Interviewer: The target is the septation protein SpoVG from Bacillota: MKIKAEIRKIFQDSGKLKAVSNLVIEDCFIVKNVRIIDGKNGLFVSMPSRQNADGKYSDICFPIRSEVREHIEKEVLDAYHEALTKGEQAGDGTDSDAS

The starting nanobody, numbered sequentially along its chain, is: QVQLVESGGGLVQAGGSLRLSCAVSGRTDDTYTMGWFRQAPGKEREFVAGISVFMGSTYVADSAKGRFTISRDNAKNSVYLQMDSLKPEDTALYYCAAASITGGGRFRFPEYIAYWGQGTQVTVSS

The predicted pose of the binder on its target:
Amino acid sequence: MKIKAEIRKIFQDSGKLKAVSNLVIEDCFIVKNVRIIDGKNGLFVSMPSRQNADGKYSDICFPIRSEVREHIEKEVLDAYHEALTKGEQAGDGTDSDAS
Amino acid sequence: QVQLVESGGGLVQAGGSLRLSCAVSGRTDDTYTMGWFRQAPGKEREFVAGISVFMGSTYVADSAKGRFTISRDNAKNSVYLQMDSLKPEDTALYYCAAASITGGGRFRFPEYIAYWGQGTQVTVSS
């Protein structure tokens, strides 16, 4: 199954939320608002959720097979780290130059 | 509504083993992650282990890694925590937990837990 991650925003502050990503599945389906969170034991990927009337969160879109979840997480984290590296090497391969 | 009932707690010597059980009933359609937290006197409730309902993936706190194993029996609608090589610092009230979020990240934090059991006491003597 083809999965691509598209980093939409990177947060530079000290908060737990580090980035927001889209997922493009099979070049024909998009999942928005996938989040990269800095947890106690490193970064993890959070699937889109809504907040219920009781204030608790419920995931609305998520994989149900472990190999698919691992694939999503790898694509998202790889894309995040690549985006960080490009930002640190500023001027080399900017979006305006990548075409 | 989801109801969680723990059992299997007790007194055990250091180095010993216990198996905790959590019977799950009620409306479980939106329960995607289940697991165990614990709370020692004077401490905050902390994550111990979690399991994905759909994927079967398991998540274990560093303090319990290699000693505790979480499993689930879909037919009996039950979640188990096998605790081996128990230490006095494992003494705590153990809570079964269920959540509507997926993956091992957010489940580690109590604010994402939707349902709690009443707890079962585990006491490990030296």

Designer: All structures and outcomes here come from computational predictions of the interface, not from measurements.

Interviewer: Is the I101D variant, changed in CDR3, predicted to bind more tightly or more loosely than the start?

Designer: Far more loosely, with no reliable pose. The binder's I101 rests against the target's Y57 and D59. Aspartate removes that hydrophobic surface and probably puts a negative charge beside D59. The starting design remains the current lead.

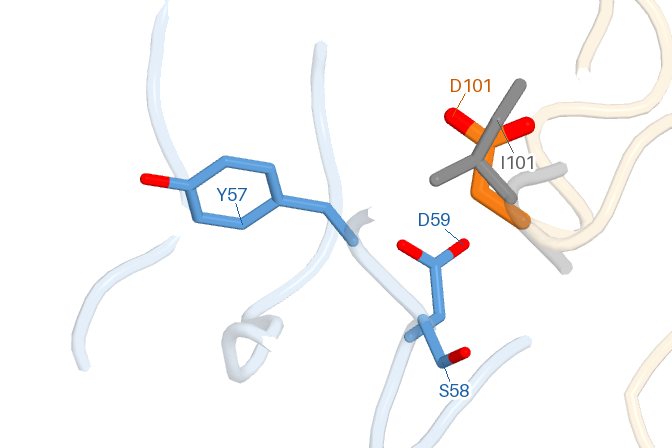
I101D near target Y57, S58 and D59, with the old side chain gray, the new one orange and target residues blue. Only one of the repeated predictions is pictured each time, with dashes for its possible hydrogen bonds; only those that persist from model to model count as bonds in the text.

Interviewer: Does a variant with F54M in CDR2 and S100M and I101F in CDR3 bind more tightly in the prediction?

Designer: No, much less tightly, and its placement is uncertain. In the lead, F54 lies against target F62 and I64, while S100 touches target S58 and hydrogen-bonds to D59, backbone to backbone. Bulkier residues at 100 and 101 might disturb that pairing, but no change is isolated.

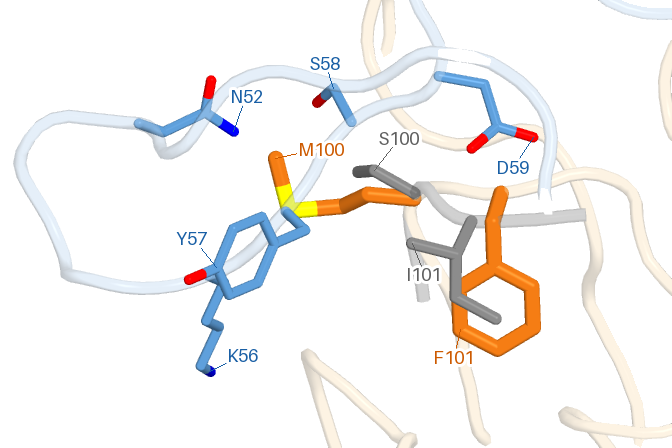
S100M and I101F near target Y57, S58 and D59.

Interviewer: What is the expected outcome of S100D, G105D and I113T, all in CDR3?

Designer: Probably greatly diminished binding, without a dependable pose. The lead's G105 only grazes target F44, and its I113 makes a backbone hydrogen bond to target K56. Added negative charge near target D59 could be unfavorable, though any of these changes might be responsible.

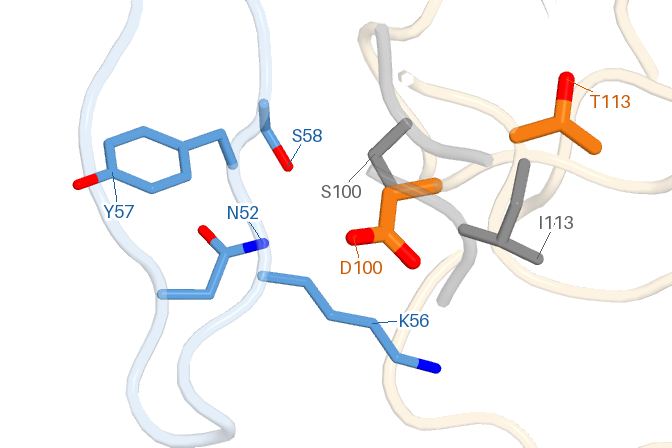
S100D and I113T near target N52, K56, Y57 and S58.

Interviewer: Is the interaction likely to be reinforced by M55E in CDR2?

Designer: Yes, likely reinforced. The binder's methionine lies along target I64, R65, S66 and R69, where a loop enters a helix. Glutamate keeps those contacts and adds a salt bridge to R69, which plausibly outweighs the loss of binder E111's backbone hydrogen bond to target K56. This variant becomes the current lead.

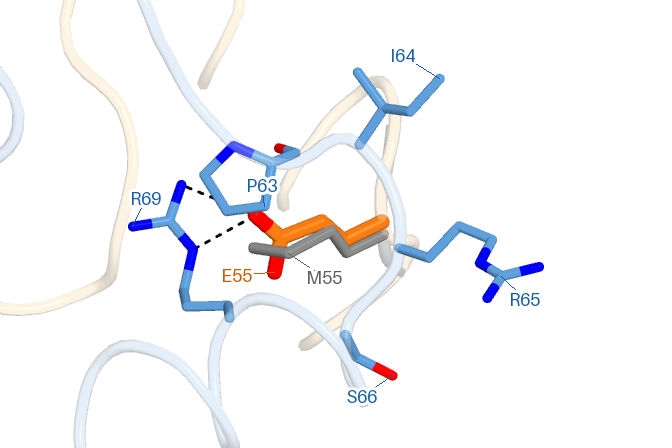
M55E beside target I64, R65, S66 and R69.

Interviewer: With E55 in place, is G105L a tighter or a looser predicted binder?

Designer: Much looser, and the model cannot place it with confidence. The glycine's faint contact with target F44 doesn't explain that. Perhaps there is little room for a side chain, or the loop needs a backbone shape that glycine adopts most easily.

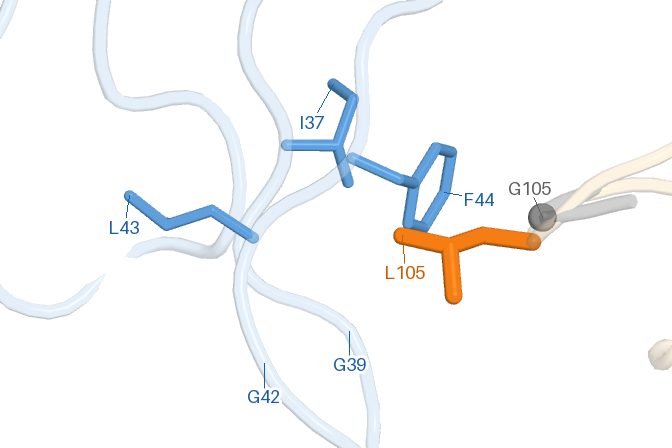
G105L, overlaid on the lead's pose, near target I37, G39 and F44.

Interviewer: Do F54L, Y112N and I113E together give tighter modelled binding than the current lead?

Designer: No, far weaker, with no trustworthy pose. The variant removes the binder's aromatic rings that meet target F62 and I64, from position 54, and target Y57, from position 112. Losing those broad surfaces could matter, but I can't separate that from the charge added at 113.

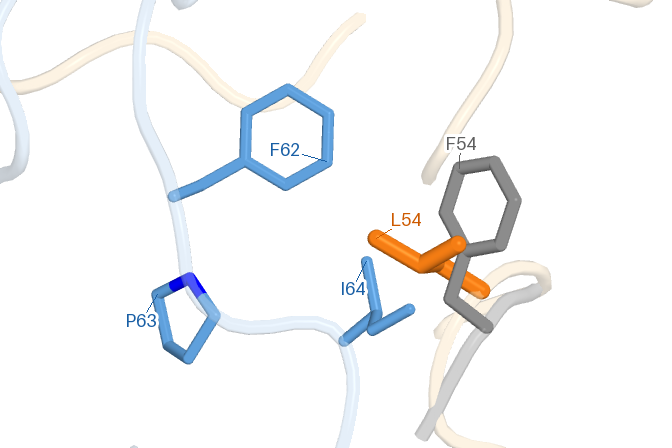
F54L, overlaid on the lead's pose, near target F62, P63 and I64.

Interviewer: What should we expect from I101T, G103S and R106A in CDR3?

Designer: Probably much poorer binding, and the pose is unresolved. The lead's R106 lies against target F44, hydrogen-bonds to S46 and forms a salt bridge with D59. Alanine's methyl group can't replace that reach. Threonine also trims the hydrophobic surface at 101, and serine replaces a glycine skimming target R69, so the cause may be shared.

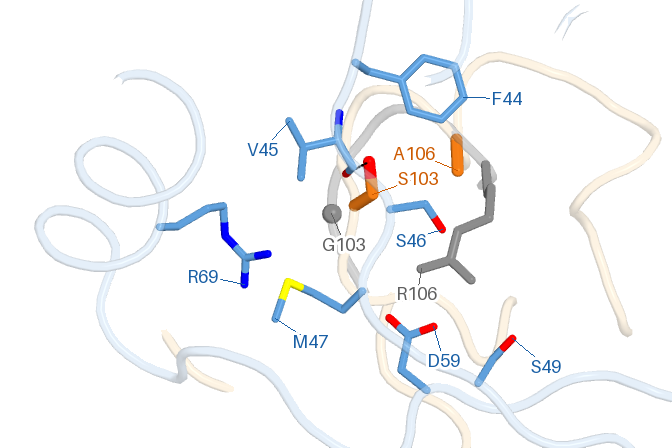
R106A and G103S near target F44, S46, D59 and R69.

Interviewer: Are T102N, R106W and A114R, also in CDR3, likely to strengthen the interaction?

Designer: Yes, likely strengthened, and this becomes the current lead. The binder's W106 gives up the salt bridge with target D59 but keeps the F44 contact and a hydrogen bond to S46, and it now reaches I37. A large ring with a hydrogen-bond donor seems suited to that partly hydrophobic strand surface.

Where A114 hardly met target K56, R114 lies along N52 and K56 and forms a salt bridge with D54. N102 keeps the backbone bond to target D59 and the F62 contact, but loses threonine's other hydrogen bonds to D59 and R69. Elsewhere, binder S57 gains a hydrogen bond to target R69, I101 meets target S58, and F109 meets target K16. No single change can take the credit.

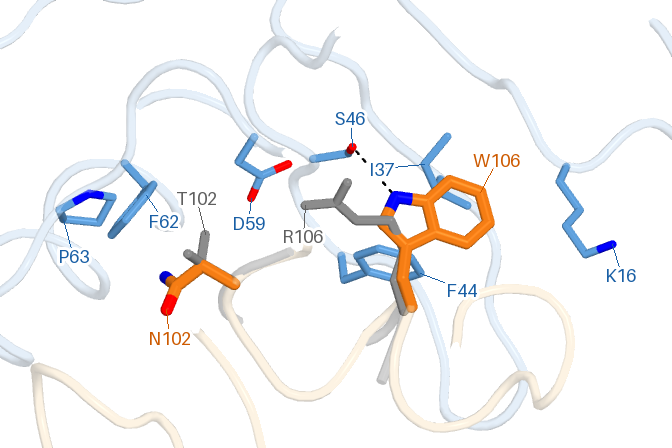
R106W and T102N near target I37, F44, S46, D59 and F62.

Interviewer: On that new lead, does I101F alone come out tighter or looser?

Designer: Far looser, by prediction. Isoleucine fits against target Y57, S58 and D59, whereas phenylalanine only brushes Y57 and D59. Binder I113 also loses its backbone bond to target K56. I infer that this site needs isoleucine's shape as well as its hydrophobicity.

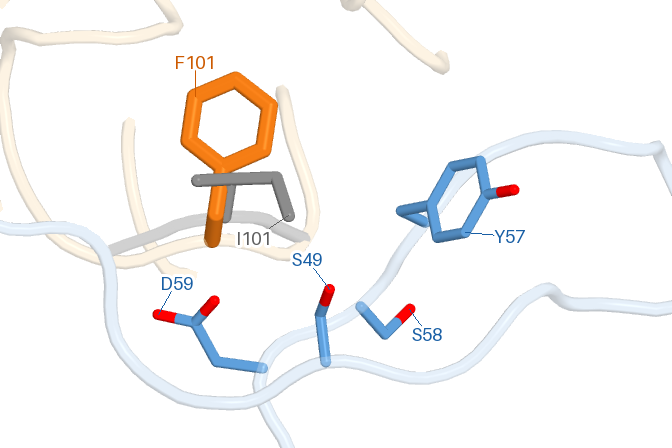
I101F near target S49, Y57, S58 and D59.

Interviewer: Is a variant with S57D in CDR2, plus N102I and G105R, predicted to bind more tightly?

Designer: No, much less tightly, and no convincing pose emerges. Aspartate might in principle pair with target R69, the partner of binder S57. But it arrives with a branched hydrophobic residue near target D59 and another replacement of G105, so its own effect is unknown.

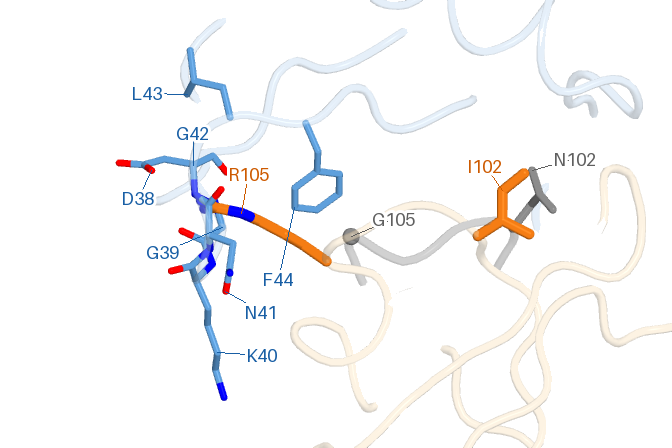
N102I and G105R, overlaid on the lead's pose, near target D38, N41 and F44.

Interviewer: How is binding expected to respond to F54L and E55F, with R108E in CDR3?

Designer: It probably falls sharply, with the binding position left uncertain. Phenylalanine at 55 cannot form the salt bridge to target R69, leucine offers less surface to target F62, and R108E reverses a charge that sits against target N41. Any of them could contribute.

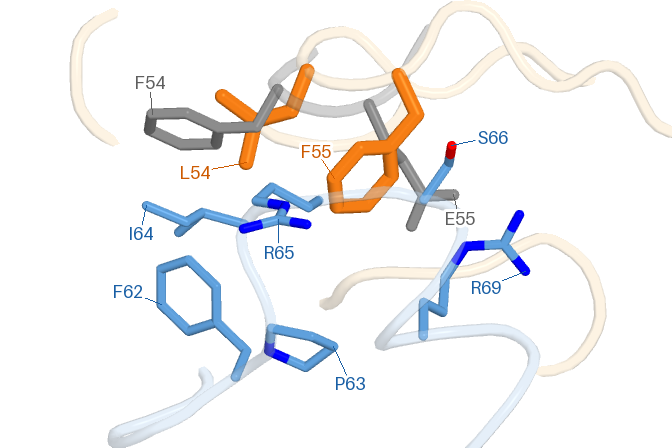
E55F and F54L near target F62, I64, R65 and R69.

Interviewer: Is E111W, in CDR3, likely to reinforce the interaction?

Designer: No, it likely undermines it severely, leaving no reliable pose. In the current lead, E111 again hydrogen-bonds to target K56 through its backbone. Tryptophan could do that too, so the contact alone doesn't explain the result. Added bulk or lost negative charge near the lysine may matter.

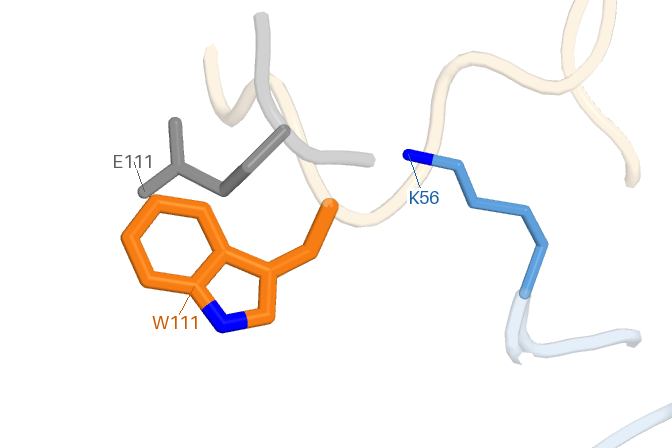
E111W, overlaid on the lead's pose, near target K56.

Interviewer: Do N102D, G105Y and R108D make a tighter or a looser binder in the model?

Designer: A far looser one, whose placement is doubtful. Binder N102 bonds to target D59 through its backbone, so aspartate there may bring like charges together. The variant also replaces G105 with a large ring and reverses the charge beside target N41, which leaves the cause open.

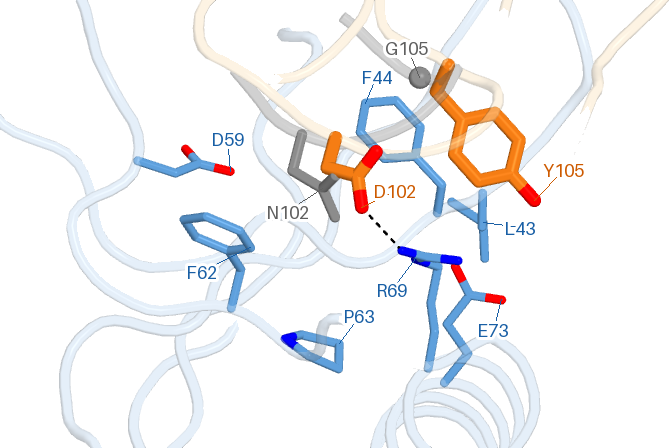
N102D and G105Y near target F44, D59, F62 and R69.

Interviewer: Does Y32K in CDR1, with S57R and G105T, tighten predicted binding?

Designer: No, it loosens it greatly, and the model settles on no clear pose. The binder loses the Y32 ring that rests against target F62, and arginine at 57 would put positive charge near target R69. G105 is replaced too, so these effects can't be told apart.

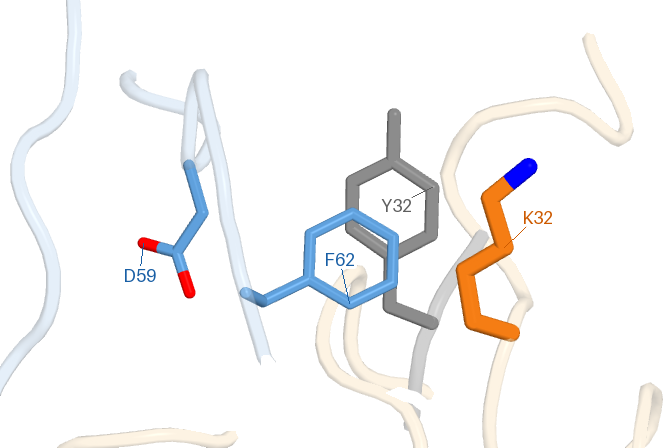
Y32K near target D59 and F62.

Interviewer: What is the expected outcome of Y59T in the binder's CDR2?

Designer: Probably much weaker binding. The tyrosine only skims target R69, and threonine makes no consistent contact, yet the pose shifts. Binder E55 loses its contact and salt bridge with R69, and binder S57 loses its hydrogen bond there. New hydrogen bonds from binder Y32 and E55 to the target backbone, at D59 and S66 respectively, apparently don't compensate. The tyrosine may help hold CDR2 in position.

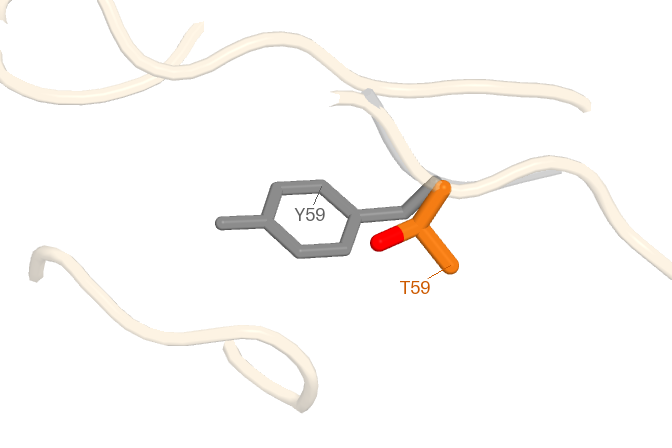
Y59T, with the old binder overlaid on the new pose and no target residue close enough to draw.

Interviewer: Is E55F on its own likely to strengthen the interaction?

Designer: No, it likely weakens it greatly. Phenylalanine touches target I64, R65 and R69, but the salt bridge and the S66 contact are gone. The pose moves, and binder S57 loses its bond to R69. Glutamate outranks both methionine and phenylalanine here, which suggests that charge pairing matters more than hydrophobic surface.

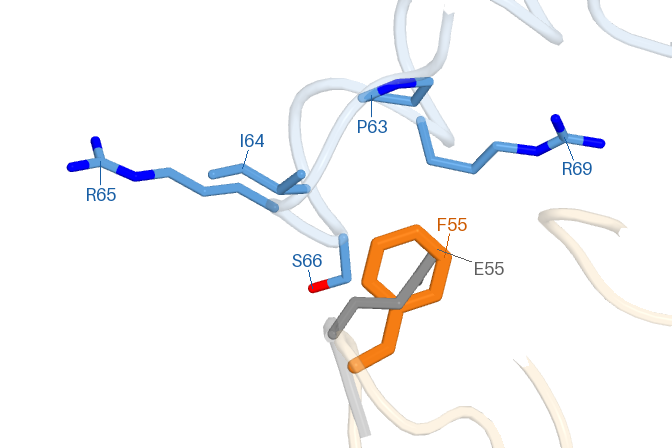
E55F near target I64, R65, S66 and R69.

Interviewer: Which design comes out best overall?

Designer: The one carrying M55E, T102N, R106W and A114R, which has a confidently modelled interface and is predicted to bind far better than the start: QVQLVESGGGLVQAGGSLRLSCAVSGRTDDTYTMGWFRQAPGKEREFVAGISVFEGSTYVADSAKGRFTISRDNAKNSVYLQMDSLKPEDTALYYCAAASINGGGWFRFPEYIRYWGQGTQVTVSS

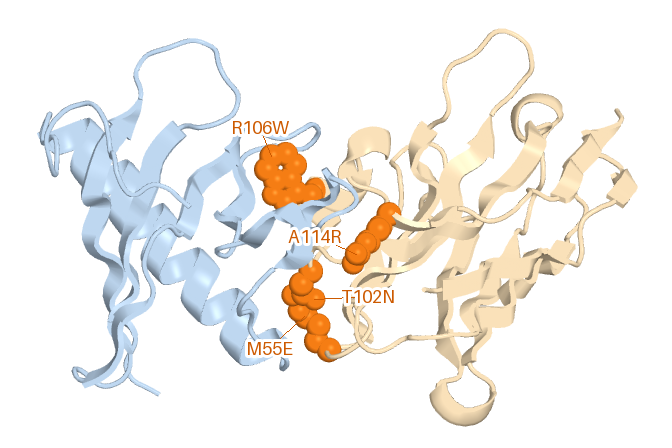
The final complex, with the target pale blue, the binder pale orange and the changed side chains as orange spheres.

Interviewer: What does this target want from a binder?

Designer: The predictions favor an acidic residue at binder position 55 facing target R69, supported by S57 and apparently Y59. They favor keeping isoleucine at 101 against the target's Y57 to D59 strand, with backbone hydrogen bonds from 100 and 102 to D59, and from 111 and 113 to K56.

The best design also has aromatic Y32 and F54 against target F62, tryptophan at 106 over target I37 and F44, and arginine at 114 paired with target D54. Those preferences are less certain, because these positions only change in combinations.

The predictions argue against aspartate or phenylalanine at 101, phenylalanine at 55, threonine at 59 and tryptophan at 111. They also favor keeping G105, since every variant replacing it fares far worse. Like Y59, it shows that a residue with little target contact may still be important to the fit.